The starting design was a 72-residue minibinder that laid a β-strand and a helix against an archaeal TrkA family potassium uptake protein, possibly a single domain of it.

Target sequence: MRVLVIGAGKFGVRVIKQLRKNPKLEIIVADPHETPEAVAQGLIPKVDIRAHVTTLNFDEVVEKVRPDFVVLARTLQDWEKTDTPMGTQYVVGMERELTKSDVPVLPLSEDVL

Starting binder: MRLRYEGLDAYGRPVLAVEFGGERFRARVYPRQYEKVLRALERLAELLPPEERAEFRRALREFRRSVERAAQ

This is the structural model for those sequences.
């Protein structure tokens, strides 16, 4: 099963660490940064898809990767740090648009609420 | 990997808690995605160690029942 993980920052590290415990999962990681936290910690050797994934490029990324399952592992703080309109205050509109995809999309959030 | 069905959020959407080795995440599943996510998670259940499958499948059944109620 191929899993596309969108986000390799501090939250993405937590998600990737857990998914990697199952060797039957093939994990493909997307992040706009060359050395996000997951690379900086040596958890993964490199980012597989160097992109800020948004509604503008999601279909292209999915077509290239052909994942069975997409995990969104970006926090609101990650979105707020980008220079794009899609990195603004709240990601609800983005999640709605991505969940219109034919591929299963599971937005994750921290359970420290 | 474990799942728990946590019921509905303030907007009436089903919430899944995803637990891995002491980590816990929340996942919101949008209506367009109910069936696709259920099918993907059923496939994922087949890849789990046998001791994890029963609880995982129980959570999926609870989620599916909730989705079916919402469709009525």
């Amino acid at each position: 099963m191929r899993v596309l993980v969108i986000g390799a920052g501090k939250f993405g590290v937590r998600v990737i660490k857990q998914l990697r415990k199952n060797p039957k999962l093939e994990i493909i990681v997307a992040d706009p940064h060359e050395t996000p936290e997951a690379v900086a910690q040596g958890l993964i050797p490199k980012v597989d898809i160097r992109a800020h994934v948004t509604t503008l490029n999601f279909d292209e990324v999915v077509e290239k990767v052909r994942p069975d399952f997409v995990v969104l592992a970006r926090t609101l703080q990650d979105w707020e740090k980008t220079d794009t309109p899609m990195g603004t205050q709240y990601v609800v509109g983005m999640e709605r648009e991505l969940t219109k995809s034919d591929v299963p999309v599971l937005p994750l959030s921290e359970d420290v609420l | 990997m474990r799942l728990r069905y946590e019921g509905l959020d303030a907007y009436g959407r089903p919430v899944l808690a995803v637990e891995f080795g002491g980590e816990r995440f929340r996942a919101r599943v949008y209506p367009r995605q109910y069936e696709k996510v259920l099918r993907a998670l059923e496939r994922l259940a087949e890849l789990l160690p046998p001791e994890e499958r029963a609880e995982f499948r129980r959570a999926l059944r609870e989620f599916r029942r909730s989705v079916e109620r919402a469709a009525q």

On the binder's third strand, Arg26 paired backbone to backbone with target Ser109, while Phe25 rested against target Phe11, Arg14 and Val15. Along the binder's first helix, Gln33 hydrogen-bonded to the target backbone between Thr99 and Val105, and Leu44 and Leu47 reached the area around target Met1. Every structure and effect described here was computed, and none has experimental confirmation. Each step modified the incumbent, the best design up to that point, and substitutions always refer to the binder.

As for the first step, Met1Ile/Gly21Asn/Ala40Trp, the binder ended up with weaker predicted binding. Ile1 made no steady contact, and Asn21 only grazed the target. On the helix, Ala40 had sat against target Phe69 and Pro104; the much larger tryptophan touched target Met1, Phe69 and Leu106 instead. Binder Gln33 also lost part of its hold, so the extra bulk may have disturbed the helix's seating.

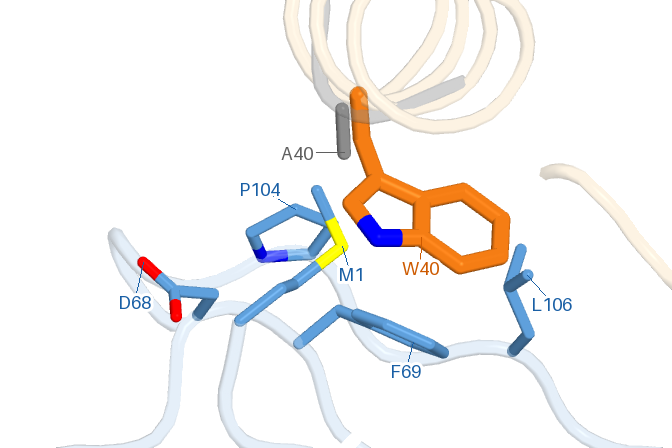
Ala40Trp beside target Met1, Phe69, Pro104 and Leu106, with the old side chain gray, the new one orange and target residues blue. In every panel, a dashed line is a polar contact in that particular model; the description keeps to bonds found in a majority of the models.

Carrying Met1Arg/Ala27Arg, the binder formed a modelled interaction far weaker than the incumbent's. Ala27, on the third strand, had been tucked against target Leu106. Arginine instead hydrogen-bonded to the backbone of target Pro107 and Ser109, and the binder took up a different pose, while Arg1 found no steady partner. A long, charged side chain probably could not fit where the alanine had been.

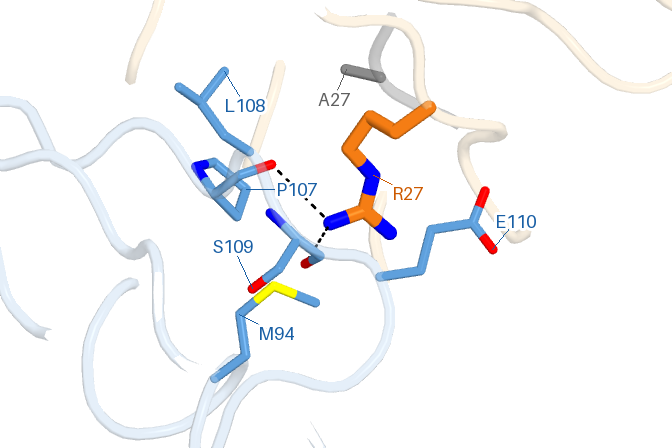
Ala27Arg near target Pro107, Ser109 and Glu110, with the old binder laid onto the new pose.

Lys36Ser/Arg43Pro/Leu47Met rendered the binder less potent in the prediction. All were on the first helix. Ser36 traded packing on target Asp102 and Pro104 for a hydrogen bond to the Val105 backbone, Pro43 gave up the salt bridge to target Asp68, and Met47 no longer touched target Met1. The pose shifted, and binder Gln33 lost some backbone hydrogen bonds. Proline lacks the amide hydrogen a helix needs, making it a plausible contributor.

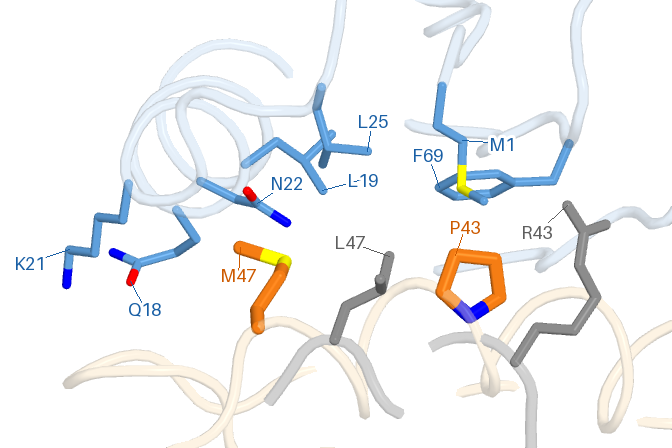
Leu47Met and Arg43Pro near target Met1, Asn22, Leu25 and Phe69, with the old binder laid onto the new pose.

With Phe20Gly/Glu23Lys/Gln33Ser, the binder was predicted to bind worse. Gly20, on the second strand, had no ring to lay against target Gln18 and Leu19. Lys23 replaced a salt bridge to target Arg14 with a pairing of like charges. Ser33 seemed too short to reach the backbone groups that glutamine had bonded. Any of these could explain the decline.

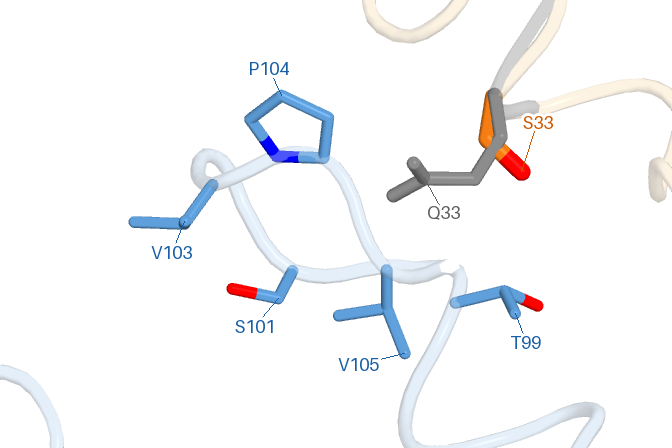
Gln33Ser beside target Thr99, Ser101, Val103, Pro104 and Val105.

Carrying Val37Leu/Leu47Tyr/Ala71Leu, the binder formed a stronger computed interaction and became the new incumbent. Val37 had scarcely reached the target, whereas the longer leucine packed against target Phe69 and Leu106. Tyr47 kept the old contacts with target Met1, Asn22 and Lys24 and added Leu25. Leu71, on the second helix, made no steady contact. Fuller nonpolar packing along the first helix was the likeliest explanation.

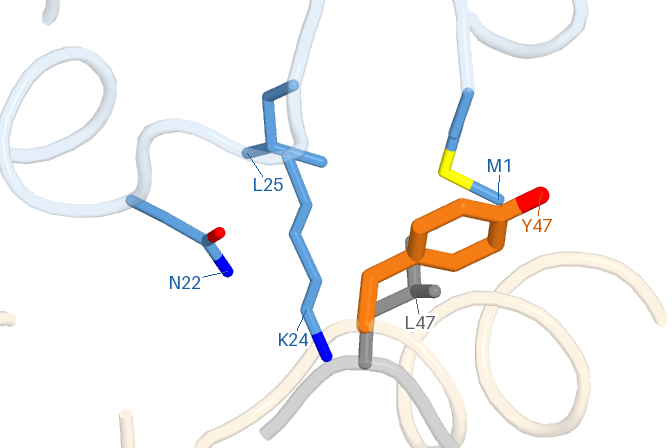
Leu47Tyr among target Met1, Asn22, Lys24 and Leu25.

Ala27Tyr/Arg32Asp made the binder far less potent by prediction. No reliable pose emerged, so the new contacts could not be read. In the incumbent, Ala27 lay against target Leu106 and Pro107, and Arg32 packed on target Lys100 despite their like charges. Crowding at position 27 was one possible cause.

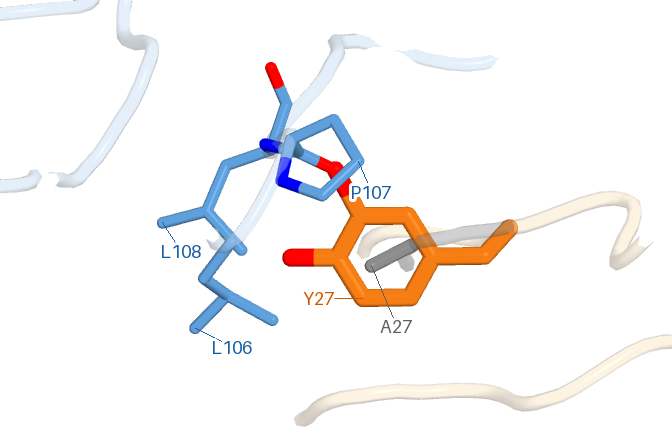
Ala27Tyr with target Leu106, Pro107 and Leu108.

As for Arg24Thr/Lys36Leu/Leu44His, predicted binding ended up much worse. Position 24 only brushed target Arg14 before and after. Leu36 lost lysine's hydrogen bond to the backbone of target Ser101 but packed along Asp102 to Pro104. His44 met the same target residues as leucine had, Met1 and Leu25, while binder Tyr47 came away from Leu25. A polar ring may have suited that greasy patch poorly, though the contacts hardly explained so large a drop.

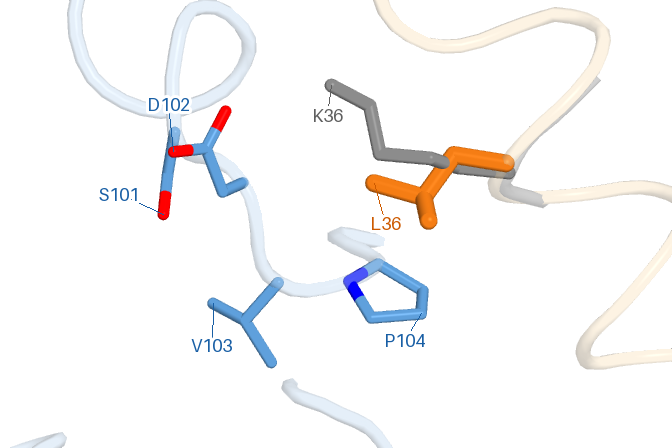
Lys36Leu alongside target Ser101, Asp102, Val103 and Pro104.

With Phe25Glu/Leu37Met/Tyr47Met, the modelled interaction was far weaker than the incumbent's, and no pose could be trusted. Phe25 had packed among target Phe11, Arg14, Val15 and Leu108. Putting a carboxylate in that largely nonpolar site would probably be costly, since the charge would have to shed water. The methionines also replaced well-packed helix residues, so the cause could not be isolated.

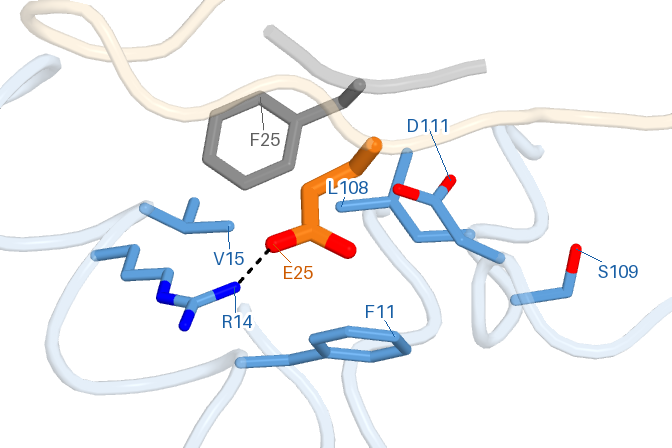
Phe25Glu with target Phe11, Arg14, Val15 and Leu108.

Ala27Tyr/Arg28Tyr rendered the binder much less potent in the model. Tyr27 kept alanine's contacts with target Leu106 and Pro107 and added Leu108. Tyr28 lost arginine's salt bridge to target Glu95 and its packing on Val112, and merely skimmed Asp111. Every enlargement of Ala27 so far had accompanied a large loss, which suggested a tight site, although it was never changed alone.

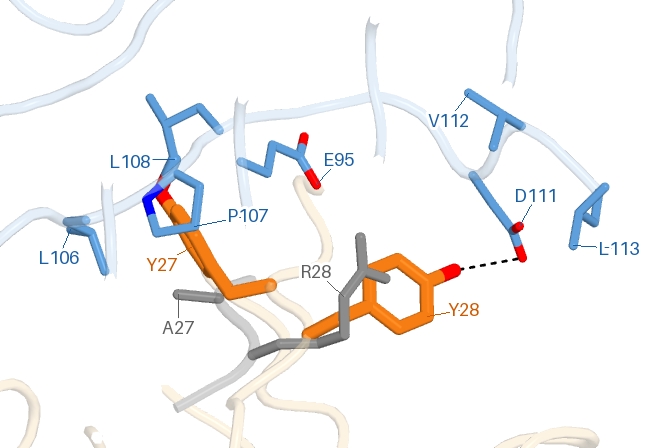
Ala27Tyr and Arg28Tyr near target Glu95, Leu106, Pro107, Leu108 and Val112.

With Tyr30Phe/Arg32Glu, the binder was expected to bind about as well as before, and the incumbent stayed. In the loop before the first helix, Phe30 lost the hydrogen bond to target Glu95 but packed on Val92, Arg96 and Thr99. Glu32 removed the like-charge pairing with target Lys100 and formed a salt bridge to Arg96. Binder Gln33 lost some hydrogen bonds, so gains and losses may have cancelled.

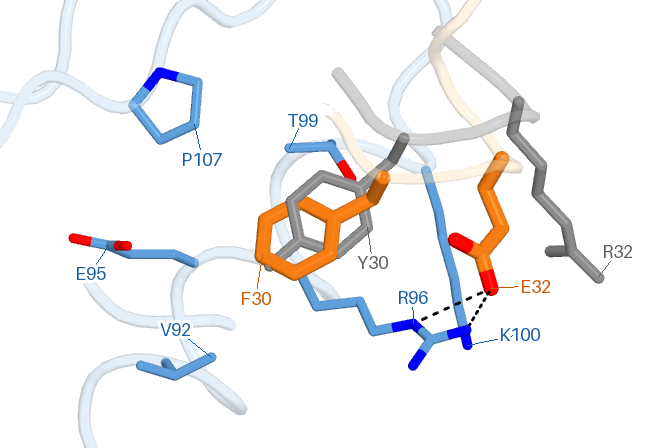
Tyr30Phe and Arg32Glu near target Val92, Glu95, Arg96, Thr99 and Lys100.

Carrying Tyr30Arg/Leu37Phe, the binder formed a far weaker predicted interaction. Arg30 kept none of tyrosine's contacts, perhaps repelled by target Arg96. Phe37 still touched target Leu106 but no longer Phe69. Binder Ala27 and Arg28 lost contacts too, suggesting that the disturbance spread to the strand.

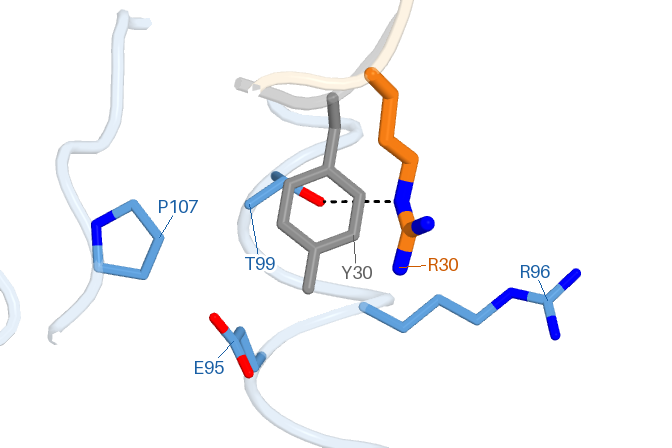
Tyr30Arg beside target Glu95, Arg96, Thr99 and Pro107.

Gly21Asp/Tyr30Glu made the binder more potent in the prediction, and both substitutions were carried forward. Gly21, in the turn before the third strand, had hardly met the target. Asp21 made backbone hydrogen bonds with target Arg14 and Gln18, packed on Lys17 and formed a salt bridge with Arg14. Glu30 retained only the packing on target Thr99. The new contacts pointed to Asp21, whose charge complemented a basic target helix, but its effect was not isolated.

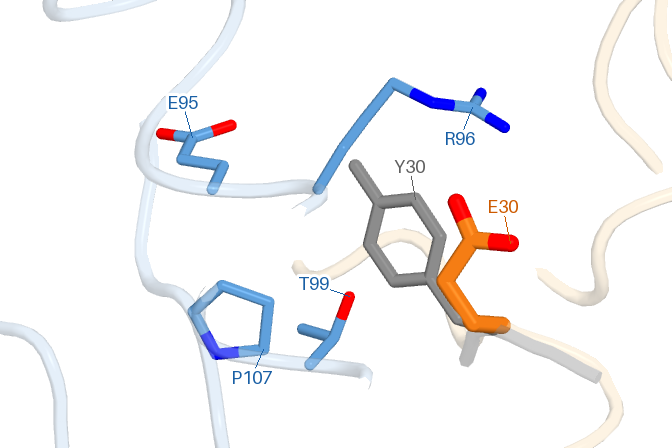
Tyr30Glu beside target Glu95, Arg96, Thr99 and Pro107.

As for Arg26Val/Lys36Leu, the binder ended up with poorer computed binding. Val26 preserved the strand pairing with target Ser109, which depends on the backbone, but lost the salt bridge to Asp111. Leu36 still packed on target Asp102 and Pro104, without lysine's salt bridge to Asp102 or hydrogen bond to Ser101. Either loss of charge might have mattered.

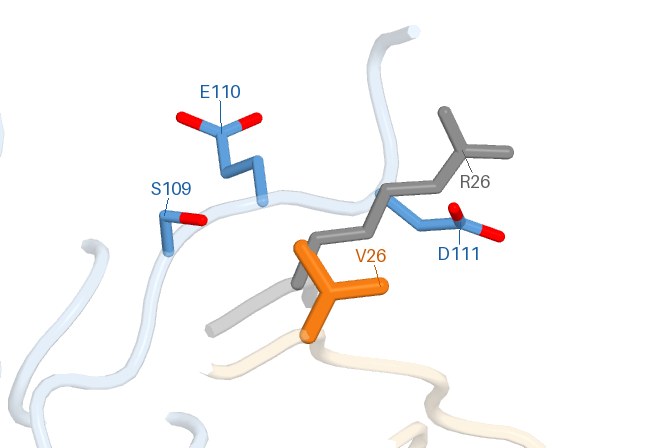
Arg26Val opposite target Ser109, Glu110 and Asp111.

With Glu23Ile/Arg26Val/Arg32Lys, the modelled interaction was weaker than the incumbent's. Ile23 still touched target Arg14 but could not form a salt bridge, and Lys32 lost arginine's hold on target Thr99 and Lys100. Val26 again gave up the bridge to target Asp111. Its presence in both declines suggested that this charge pair was useful.

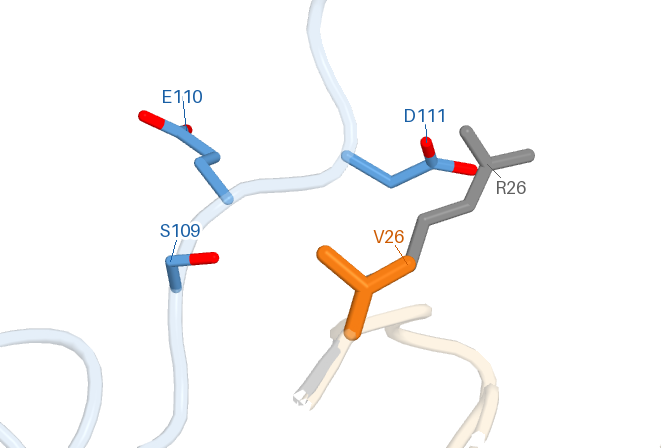
Arg26Val with target Ser109, Glu110 and Asp111.

Tyr11Glu/Glu35Tyr/Lys36Leu rendered the binder more potent by prediction, giving a new incumbent. Loop residue Tyr11 had made no steady contact, whereas glutamate formed a salt bridge with target Arg96. Position 35 had no steady partner either way. Leu36 again exchanged polar bonds for packing alone on target Asp102 and Pro104, and binder Arg24 gained a bridge to target Asp111. Since Lys36Leu had also appeared in weaker designs, Glu11 was the more plausible source of the gain.

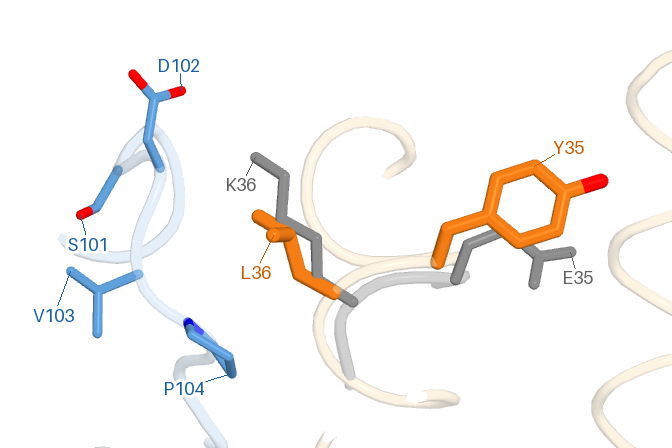
Lys36Leu and Glu35Tyr, with target Ser101, Asp102, Val103 and Pro104.

With Arg13Gly/Asp21Ala/Gln33Tyr, the binder was predicted to bind worse. Gly13, on the second strand, removed a positive charge near target Arg96, which might have been expected to help. Ala21 kept its backbone hydrogen bonds but lost the salt bridges to target Arg14 and Lys21. Tyr33 lay on target Lys100 and Ser101 with none of glutamine's hydrogen bonds. These losses probably outweighed any relief of repulsion.

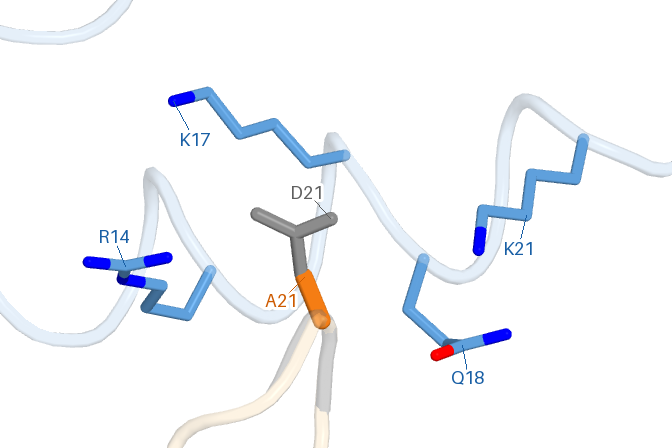
Asp21Ala facing target Arg14, Lys17, Gln18 and Lys21.

Carrying Phe25Ser/Gln33Glu, the binder formed a far weaker computed interaction. Ser25 only grazed target Phe11 and Leu108, where the ring had packed. Glu33 touched target Thr99 and Lys100 but made no backbone hydrogen bonds. Glutamate matches glutamine in size, yet its charged side chain cannot donate to backbone carbonyls, which likely mattered here.

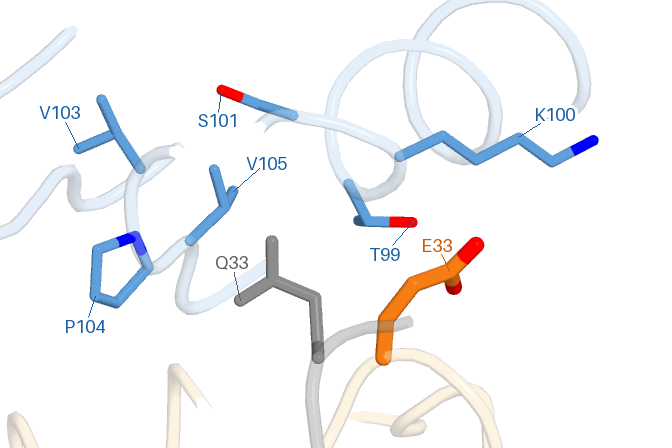
Gln33Glu beside target Thr99, Lys100, Ser101, Val103 and Val105.

The best design overall, predicted to bind far better than the start and with a confidently modelled interface, carried Tyr11Glu/Gly21Asp/Tyr30Glu/Glu35Tyr/Lys36Leu/Val37Leu/Leu47Tyr/Ala71Leu.

Final binder: MRLRYEGLDAEGRPVLAVEFDGERFRARVEPRQYYLLLRALERLAEYLPPEERAEFRRALREFRRSVERALQ

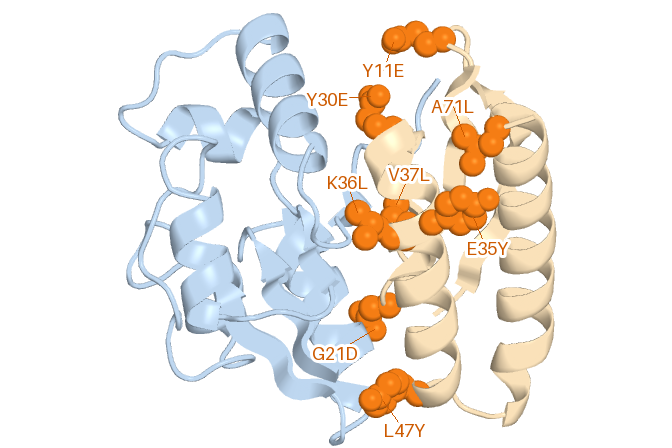
The final complex, with the target pale blue, the binder pale orange and side chains that differ from the start as orange spheres.

Although no substitution was tried alone, the predictions favored a consistent arrangement. The binder's third strand paired with target Ser109, with aromatic Phe20 and Phe25 covering the patch around target Phe11, Val15 and Leu108, and small Ala27 against Leu106 and Pro107. On the binder's helix, Gln33 supplied an amide for the target backbone from Thr99 to Val105, while Leu37, Ala40, Leu44 and Tyr47 packed along the surface formed by target Pro104, Leu106, Phe69, Met1 and Leu25.

Around that core, the predictions favored complementary charges: binder Asp21 facing target Arg14 and Lys21, Glu11 and Glu30 facing target Arg96, Arg24 and Arg26 facing target Asp111, and Arg43 facing target Asp68. They disfavored designs with bulk at binder positions 27 or 40, polar residues at 25 or 44, positive charge at 23 or 30, proline in the first helix, or any of the replacements tried for Gln33.